Reading an antibody interface with an IS200-like transposase

The starting design is an antibody Fv whose heavy chain (HC) and light chain (LC) both rest against a Transposase IS200-like domain-containing protein from Gammaproteobacteria.

Target sequence, possibly a single domain: MTNIRRYPANNQPIFITAVCYRRKPILAGASEKELLLSVMREVKANITFRMLAYAVLDDHFHWLILPEPDNDFSGIVQSVKLRFTHRWKREHNANQPVTLWQRRFWDHLIRDTDDLHRHMDYIHYNPVKHRLVSDPAAYPWSSFLAHQAKGRYPKGWGVQQAPDSIKALNFE

Starting design: VH: EVQLVQSGAEVKKPGSSVKVSCKASGYTFTDYYMHWVRQAPGQGLEWIGEINTVRGKTNYNQKFKDRATLTVDKSTSTAYMELSSLRSEDTAVYYCARGGERNTLFVYDAIWGQGTLVTVSS VL: DIQMTQSPSSVSASVGDRVTITCKASSGIIFLFAWYQQKPGKSPKLLIYAKKYRQSGVPSRFSDSGSGTDFTLTISSLQPEDFATYFCQQDQNYPYTFGGGTKVEIK

Predicted starting complex, target first:
């Protein structure tokens, strides 16, 4: 068999960072983080995609996702932003126009397995990086505990120091 | 306890249809996709399709697109697979399988139903 | 479609043997790859997915390796309960596809 077939994968994981407008910490409260996760579940119920990892911080969120083959991940991000803004305005009795999100988001097409693991680890360490917790296992608004339960992370991972694989990285 | 319990074995004539049920229990039915996979005797596994259990959106293997129909009944937590215009080569064990959680895909327990033997003979 | 070519189709082995099963994908798979075990008359059972995620209760003698298009399942010391058929699977691209299976039999 020849080995000349070299594809970009037809469907590759995508790392996404979405940032609140002017980096205002609109997600700082537990209720706002839970609201965003609820919105993510609603959008996922209507649009098929795989959520590989996530973290919700005070002024941004990170995803690692695998969209359907038609590759409409921009629509997924926009749906989450719009639904969150609508529900946030209702919860805060905001009757004036409000901008909660930066218009554009960052995306990075995952190239290989090592690249995927670096971005996943970055996501799961991010709450410690931002000093929201000292232990990734103590942060409820990420996928860390789910991945740890499946053996991705040993006890104590990320507690004393940043893992070497992500120590110098900044994807925000 | 998470379980997928399928309907019993069926014997069908060529040209007819079969509808296999898969009743879910022990978890929130609408949190997961449902997949259907078949295995002919002595053969490997073949993916038929999947269904989004909230909205009913389906994705089919092209091989089955014109003959397979996947549906759900959320009120009974039951998924269905119907295969029409049956042929002898459709003789297989048909499985339902709980797919990835819509919130995180890597927390598969890979829960499978017990299988339903469908025999197509004249 | 991503074709999954699995080899060998069968292997005869004794308890204690090291068994290696290979799976070749027709295009690169970054992450969503799995190994299943199936015993006669039973549904498939997930062993390992996403390369580093071992299902709860799966013994450490099961390991996988490889990346891109070439993947390997290794059973380091075969036990009596390991005589079964093994399948690889990708669920990165529709349609989701399985390898043809490798039957591990008593020698």
């Amino acid at each position: 068999m020849t080995n000349i077939r070299r594809y970009p994968a037809n469907n590759q994981p995508i790392f996404i960072t979405a940032v609140c407008y002017r980096r205002k910490p609109i997600l700082a409260g537990a209720s706002e983080k839970e609201l965003l996760l609820s919105v993510m579940r609603e959008v996922k119920a209507n649009i098929t995609f795989r959520m590989l990892a996530y973290a919700v911080l005070d002024d941004h969120f990170h995803w690692l996702i695998l969209p359907e083959p038609d590759n409409d991940f921009s629509g997924i991000v926009q749906s989450v932003k719009l639904r969150f803004t609508h529900r946030w305005k209702r919860e805060h009795n905001a009757n004036q126009p409000v901008t909660l999100w930066q218009r554009r988001f960052w995306d990075h097409l995952i190239r290989d397995t090592d690249d995927l693991h670096r971005h996943m680890d970055y996501i799961h360490y991010n709450p410690v990086k931002h000093r929201l917790v000292s232990d990734p296992a103590a942060y409820p608004w990420s996928s860390f505990l789910a991945h740890q339960a499946k053996g991705r992370y040993p006890k104590g991972w990320g507690v004393q120091q940043a893992p070497d694989s992500i120590k110098a990285l900044n994807f925000e | 306890e998470v379980q997928l319990v399928q309907s019993g074995a069926e014997v069908k004539k060529p040209g007819s249809s079969v509808k296999v049920s898969c009743k879910a229990s022990g978890y929130t039915f609408t949190d997961y996709y449902m997949h259907w996979v078949r295995q002919a005797p002595g053969q490997g596994l073949e993916w038929i399709g999947e269904i989004n259990t909230v909205r009913g959106k389906t994705n089919y293997n092209q091989k089955f697109k014109d003959r397979a129909t996947l549906t759900v009944d959320k009120s009974t937590s039951t998924a269905y697979m119907e295969l029409s215009s049956l042929r002898s080569e459709d003789t297989a064990v048909y499985y339902c399988a709980r797919g990835g959680e819509r919130n995180t895909l890597f927390v598969y327990d890979a829960i499978w139903g017990q299988g339903t033997l469908v025999t197509v003979s004249s | 479609d991503i074709q999954m070519t699995q080899s060998p189709s069968s292997v005869s082995a004794s308890v204690g043997d090291r068994v290696t099963i290979t799976c070749k994908a027709s295009s690169g798979i970054i992450f969503l790859f799995a190994w299943y075990q199936q015993k006669p008359g039973k549904s498939p059972k997930l062993l390992i997915y996403a390369k580093k995620y071992r299902q709860s209760g799966v013994p450490s003698r099961f390991s996988d390796s490889g990346s891109g298009t070439d993947f390997t399942l290794t059973i380091s010391s075969l036990q009596p309960e390991d005589f079964a058929t093994y399948f690889c699977q990708q669920d990165q691209n529709y349609p989701y596809t399985f390898g043809g299976g490798t039957k591990v039999e008593i020698k």

Every structure and binding outcome here comes from computation, not measurement. Numbering runs sequentially along each chain. Binder residues carry HC or LC, and unprefixed residues belong to the target.

At the start, LC Ile30 and LC Phe31 cover a largely hydrophobic surface that includes Pro13, Leu52, Ile110, Leu116 and Met120. HC Phe106 lies against Leu52 and His147, LC Tyr53 hydrogen-bonds to His147, and LC Asp91 forms a salt bridge with Arg50. Each trial is compared with the parent, the best design so far.

1. Q: Would swapping the parent for HC p.Tyr108Ala improve predicted binding? A: No, a setback. The tyrosine only grazes Arg50 and Lys150, yet the alanine variant cannot be placed reliably. Such slight contacts do not explain the loss, though the ring may support its own loop.

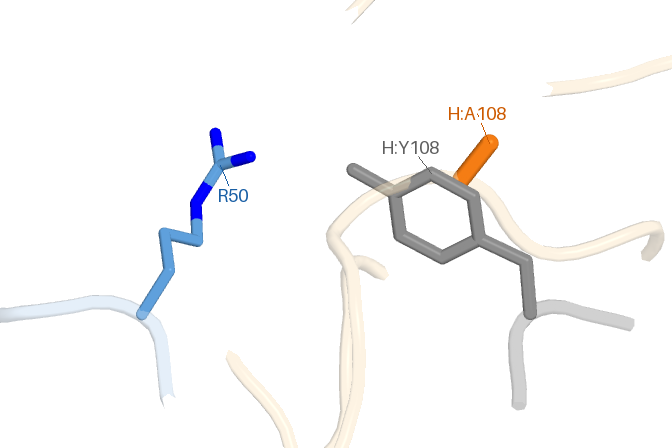
HC p.Tyr108Ala is overlaid on the parent's pose, with the old side chain gray, the new one orange and target Arg50 blue. Here and below, any dashes link polar atoms that lie close in one sampled model; the text goes by what most predictions agree on, which may be fewer bonds.

2. Q: What is the expected effect of HC p.Tyr108Phe / LC p.Ser27Thr / LC p.Tyr53Asp? A: It is expected to diminish binding greatly. In the parent, HC Tyr108 skims the target, LC Ser27 meets Tyr7, and LC Tyr53 lies against His147, Lys150 and Arg152. The variant has no dependable pose. Losing that last ring is a plausible cause, but the mutations are not separated.

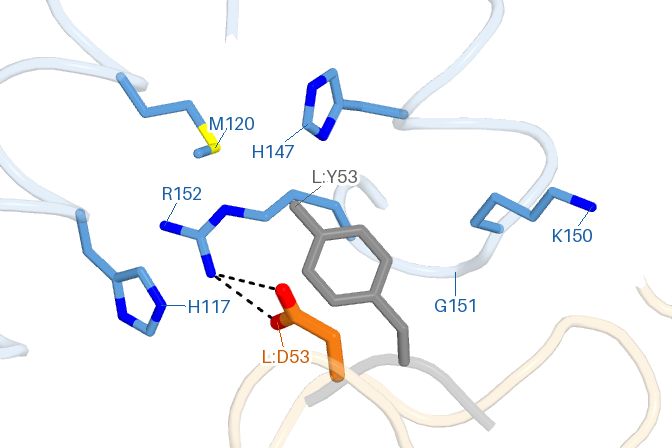
LC p.Tyr53Asp is shown with target His117, His147, Lys150 and Arg152.

3. Q: Is predicted binding enhanced by LC p.Tyr53Gln? A: No, diminished. Glutamine could in principle hydrogen-bond to His147 as tyrosine does, yet the pose becomes uncertain. This suggests that a polar group alone cannot replace a ring resting along Lys150 and Arg152.

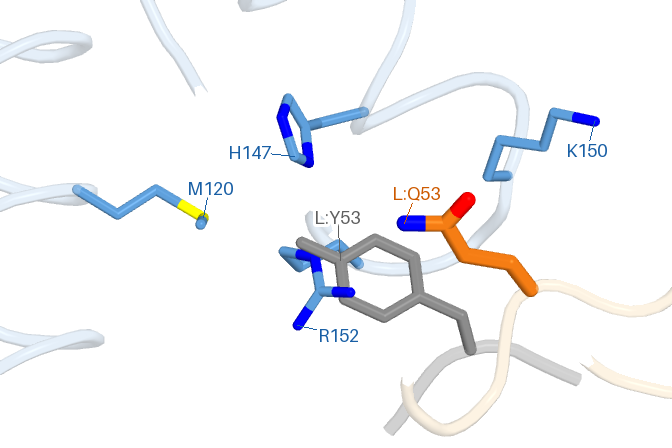
LC p.Tyr53Gln is shown with target Met120, His147, Lys150 and Arg152.

4. Q: Would adopting HC p.Leu105Trp improve modelled binding? A: Yes, an improvement, and it becomes the parent. In the third HC loop, leucine only brushes Lys44, Met51 and Leu52, whereas the larger tryptophan reaches Tyr54. HC Phe106 also gains a backbone-to-backbone hydrogen bond with Met51, although LC Leu32 leaves Leu66. Either the added packing or the reseated loop could account for the gain.

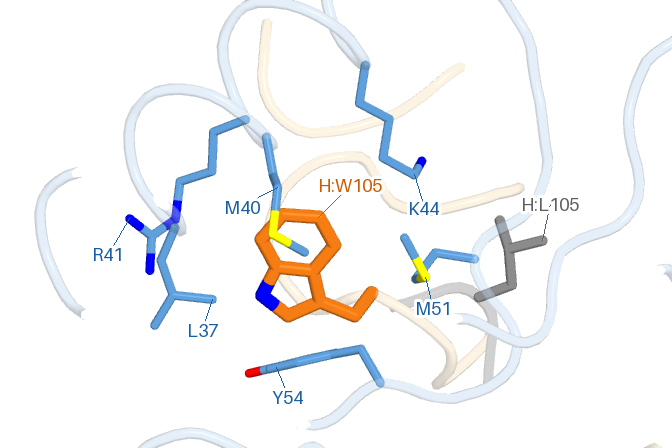
HC p.Leu105Trp is shown near target Lys44, Met51 and Tyr54, with the old binder overlaid on the new pose.

5. Q: What should we expect from HC p.Arg55Asn / HC p.Phe106Tyr / LC p.Tyr53Phe? A: Much weaker predicted binding. The parent's HC Arg55 hydrogen-bonds to Asn46, HC Phe106 contacts Leu52 and His147, and LC Tyr53 hydrogen-bonds to His147. No trustworthy pose emerges for the variant. Lost hydrogen bonds or a new hydroxyl beside hydrophobic Leu52 might be responsible.

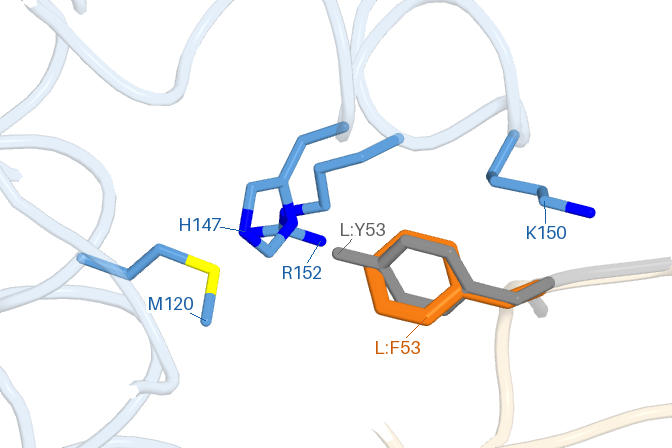
LC p.Tyr53Phe is overlaid on the parent's pose beside target His147, Lys150 and Arg152.

6. Q: Is computed binding enhanced by HC p.Tyr33Pro / HC p.Val54Lys / HC p.Trp105Asp? A: Yes, enhanced, and all three carry forward. HC Lys54 lies against Ala45 and Asn46, where valine hardly reached Ala45. However, HC Pro33 gives up Thr48, HC Asp105 keeps little contact with Tyr54, and HC Glu101 loses its backbone hydrogen bond to Lys44. The contacts do not readily explain the gain, and no single mutation can claim it.

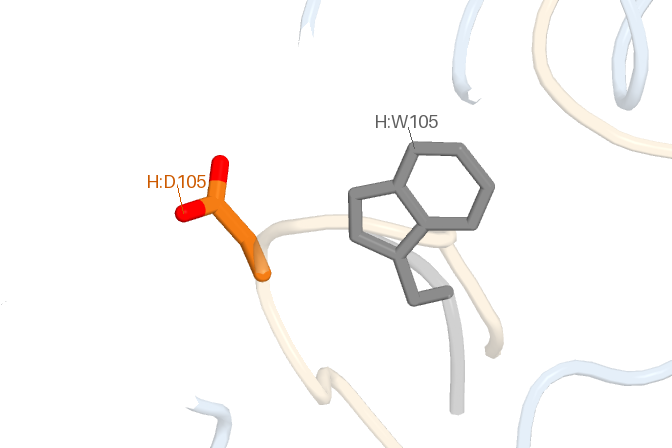
HC p.Trp105Asp is shown with the old binder overlaid on the new pose and no target residue near enough to draw.

7. Q: Would switching to LC p.Ile30Leu improve predicted binding? A: No, a large setback. Leucine keeps the backbone hydrogen bond to Thr113 but loses isoleucine's packing against Gln12, Pro13, Asp112 and Leu116. LC Phe31 also trades Met120 for Pro13. Since leucine and isoleucine are isomers, the position of the branch probably determines the fit.

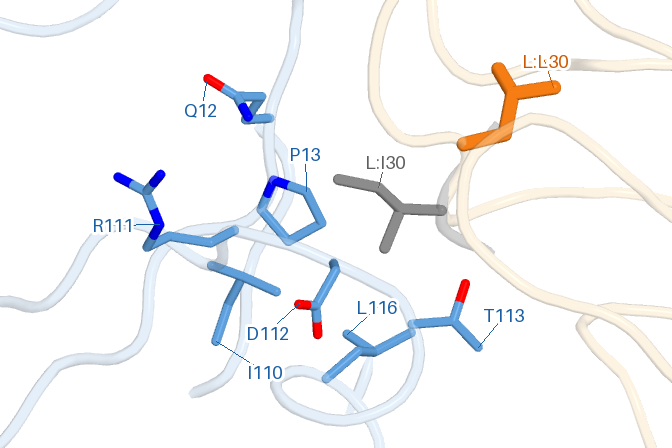
LC p.Ile30Leu is shown with target Gln12, Pro13, Asp112, Thr113 and Leu116.

8. Q: In short, what is the expected effect of LC p.Leu32Tyr? A: It is expected to diminish binding. Tyrosine retains leucine's contacts with Arg50 and Leu66 and adds Leu52, while LC Asn93 picks up Asn11. These additions do not explain the loss, though a bulky, polar-tipped ring may be costly to accommodate here.

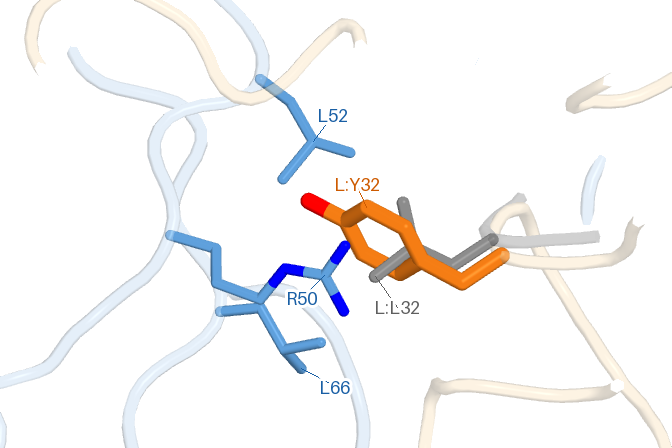
LC p.Leu32Tyr is shown with target Arg50, Leu52 and Leu66.

9. Q: Is modelled binding enhanced by LC p.Phe31Ile? A: Yes, enhanced, giving a new parent. Phenylalanine lies on Leu52, Leu116 and Met120. With isoleucine the pose shifts, and LC Ile31 nestles among Gln12, Pro13, Ile110, Asp112, Thr113 and Leu116, its backbone hydrogen-bonding to Thr113. It largely takes over the site of LC Ile30, suggesting again that this surface suits a beta-branched hydrophobic side chain. Elsewhere, HC Lys57 gains a hydrogen bond to Thr48.

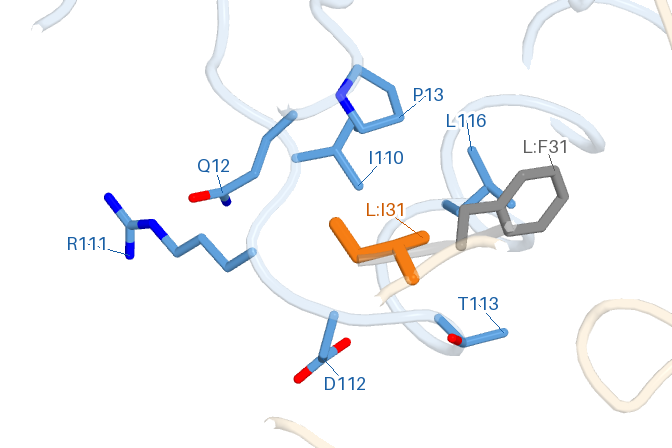
LC p.Phe31Ile is shown near target Pro13, Ile110, Thr113 and Leu116, with the old binder overlaid on the new pose.

10. Q: Would replacing the parent with LC p.Tyr94Asn improve predicted binding? A: Yes, an improvement, and it is kept. Tyrosine leans on Glu68, whereas asparagine makes no lasting target contact. The contacts leave this gain unexplained, although uncovering Glu68 might let its charge stay better hydrated.

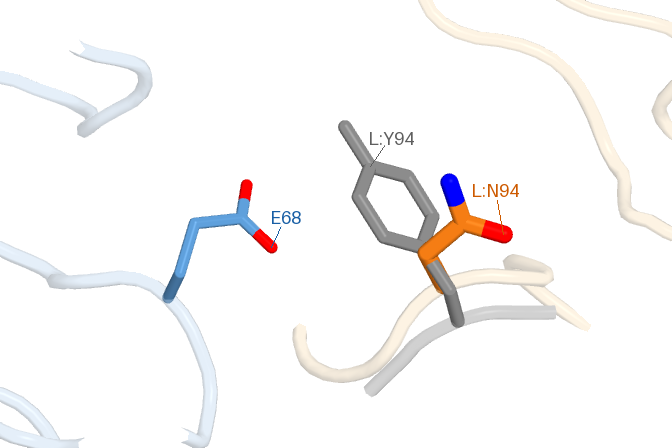
LC p.Tyr94Asn is shown with target Glu68.

11. Q: How is LC p.Ile31Phe expected to affect binding? A: It is expected to diminish it greatly. The pose shifts, the ring returns to Leu52, Leu116 and Met120, and LC Ile30 reclaims the hydrogen bond to Thr113. LC Ala50 loses its backbone hydrogen bond to His117, and LC Lys51 leaves Thr113. This one side chain appears to govern how two LC loops sit.

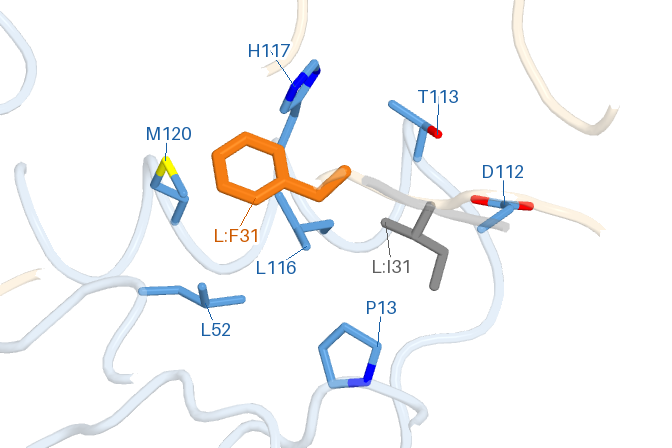
LC p.Ile31Phe is shown with target Leu52, Thr113, Leu116 and Met120.

12. Q: Is predicted binding enhanced by LC p.Tyr96Trp? A: No, greatly diminished. Either ring only grazes Arg50, so direct contact offers no explanation. HC Asn59 gains a hydrogen bond to Thr48, but HC Phe106 leaves Lys150, and LC Ile29 and LC Ile31 both leave Gln12. The larger ring may disturb neighbouring loops.

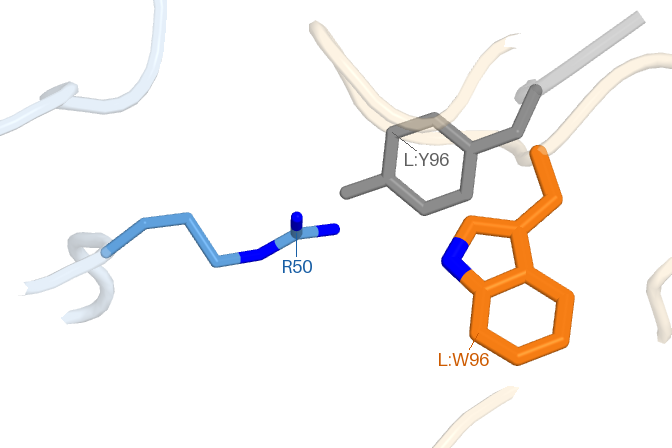
LC p.Tyr96Trp is shown with target Arg50.

13. Q: Would moving to HC p.Thr104Gly / HC p.Val107Ile / LC p.Asp91Gly improve computed binding? A: No, a large setback. HC position 104 stays marginal and HC Ile107 gains Lys150, but LC Gly91 loses both the salt bridge and the backbone hydrogen bond to Arg50. The pose shifts, and HC Asp105 also loses its backbone bond to Arg50. Releasing that arginine is a likely cause, though not an isolated one.

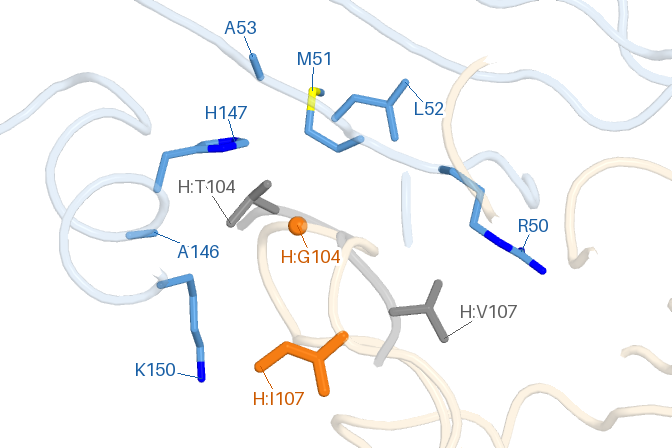
HC p.Thr104Gly / HC p.Val107Ile is shown with target Arg50, Met51, His147 and Lys150.

14. Q: What is the expected effect of LC p.Asn93Val? A: Essentially none is predicted, so the parent stays. Asparagine rests against Asn11, while valine scarcely reaches it. That contact therefore seems to contribute little.

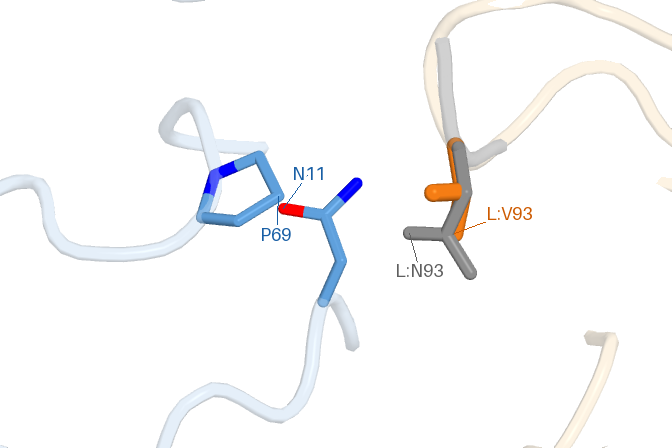
LC p.Asn93Val is shown with target Asn11 and Pro69.

15. Q: Is modelled binding enhanced by HC p.Thr104Ala? A: No, essentially unaltered, and the parent is retained. Both side chains merely skim the surface around Met51, Ala146 and His147, so threonine's hydroxyl appears dispensable.

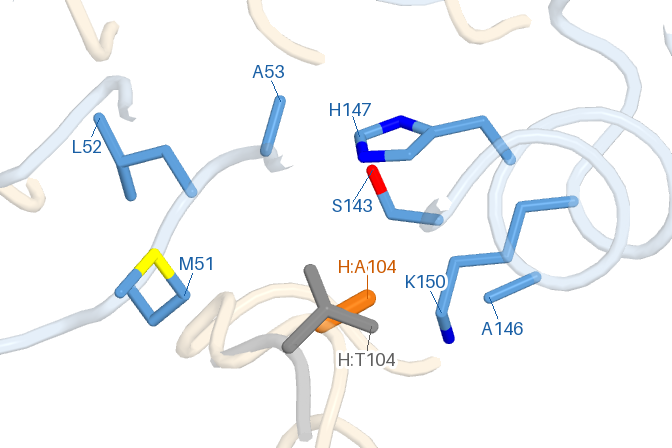
HC p.Thr104Ala is shown with target Met51, Ser143, Ala146 and His147.

16. Q: Would swapping in HC p.Asp105Leu / HC p.Phe106Tyr / LC p.Ile31Phe improve predicted binding? A: No, a large setback. In this parent, HC Asp105 forms a salt bridge with Lys44 and hydrogen bonds with Arg50 and Met51, which leucine exchanges for packing against Tyr54. HC Tyr106 loses the packing on Leu52, Met120, His147 and Lys150, LC Phe31 lacks the bond to Thr113, and the pose shifts. All three may contribute, but only the LC mutation has proved unfavorable alone in this parent.

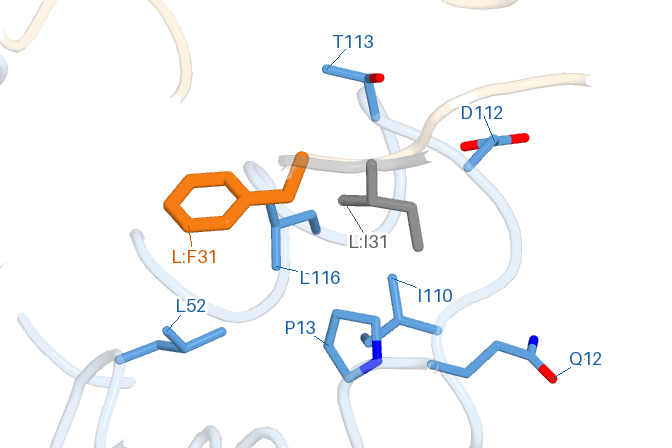
LC p.Ile31Phe is shown with target Pro13, Leu52, Ile110, Thr113 and Leu116.

17. Q: Is computed binding enhanced by LC p.Ile31His / LC p.Lys51Asp / LC p.Asn93Ala? A: No, greatly diminished. In a different pose, LC His31 keeps only Pro13 and Leu116. The charge reversal at LC position 51 trades a salt bridge with Asp114 for one with Arg152 and a hydrogen bond to His117, while LC Ala93 meets Asn10 instead of Asn11. The new polar contacts apparently cannot compensate, though the blame cannot be apportioned.

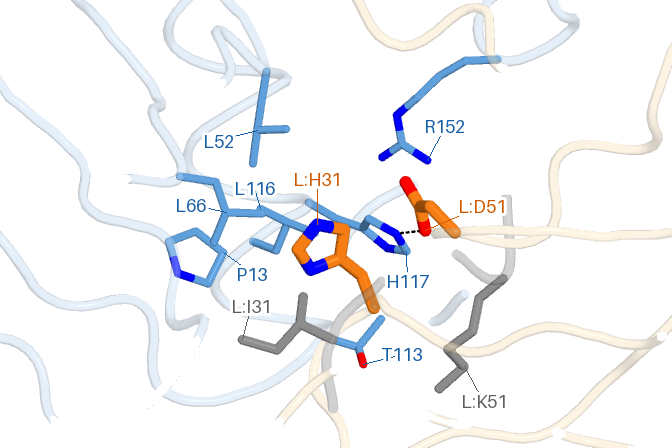
LC p.Ile31His / LC p.Lys51Asp is shown with target Pro13, Leu116, His117 and Arg152.

The best design overall comes from trial 10 and is predicted to bind far better than the start. It carries HC p.Tyr33Pro / HC p.Val54Lys / HC p.Leu105Asp / LC p.Phe31Ile / LC p.Tyr94Asn, and its interface is modelled with confidence.

Final design: VH: EVQLVQSGAEVKKPGSSVKVSCKASGYTFTDYPMHWVRQAPGQGLEWIGEINTKRGKTNYNQKFKDRATLTVDKSTSTAYMELSSLRSEDTAVYYCARGGERNTDFVYDAIWGQGTLVTVSS VL: DIQMTQSPSSVSASVGDRVTITCKASSGIIILFAWYQQKPGKSPKLLIYAKKYRQSGVPSRFSDSGSGTDFTLTISSLQPEDFATYFCQQDQNNPYTFGGGTKVEIK

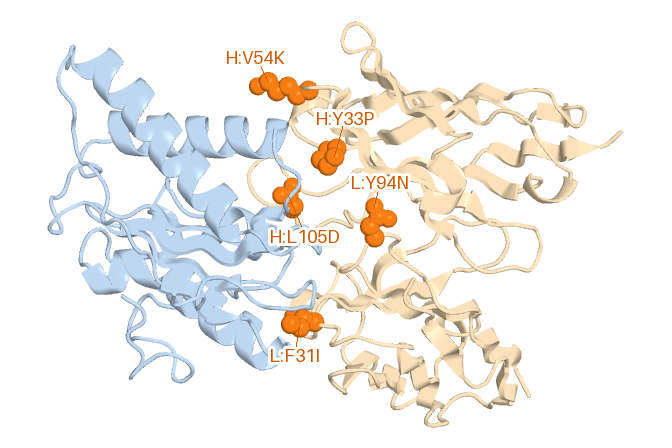
The final complex shows the target in pale blue, the binder in pale orange and side chains that differ from the start as orange spheres.

For this target, the predictions favor isoleucine on the patch around Pro13, Ile110 and Leu116, best supplied by LC position 31 with a backbone hydrogen bond to Thr113. They also favor tyrosine at LC position 53, combining a ring with a hydrogen bond to His147. Evidence from combined mutations supports HC Phe106 against Leu52 and Met120, along with complementary charges: LC Asp91 for Arg50, HC Asp105 for Lys44, and LC Lys51 for Asp114.

HC position 104 and LC position 93 tolerate the small substitutions tried alone, and LC position 94 fares better as asparagine than tyrosine. The predictions argue against leucine at LC position 30, phenylalanine at LC 31, tyrosine at LC 32, tryptophan at LC 96 and alanine at HC 108, even though the last two positions hardly meet the target.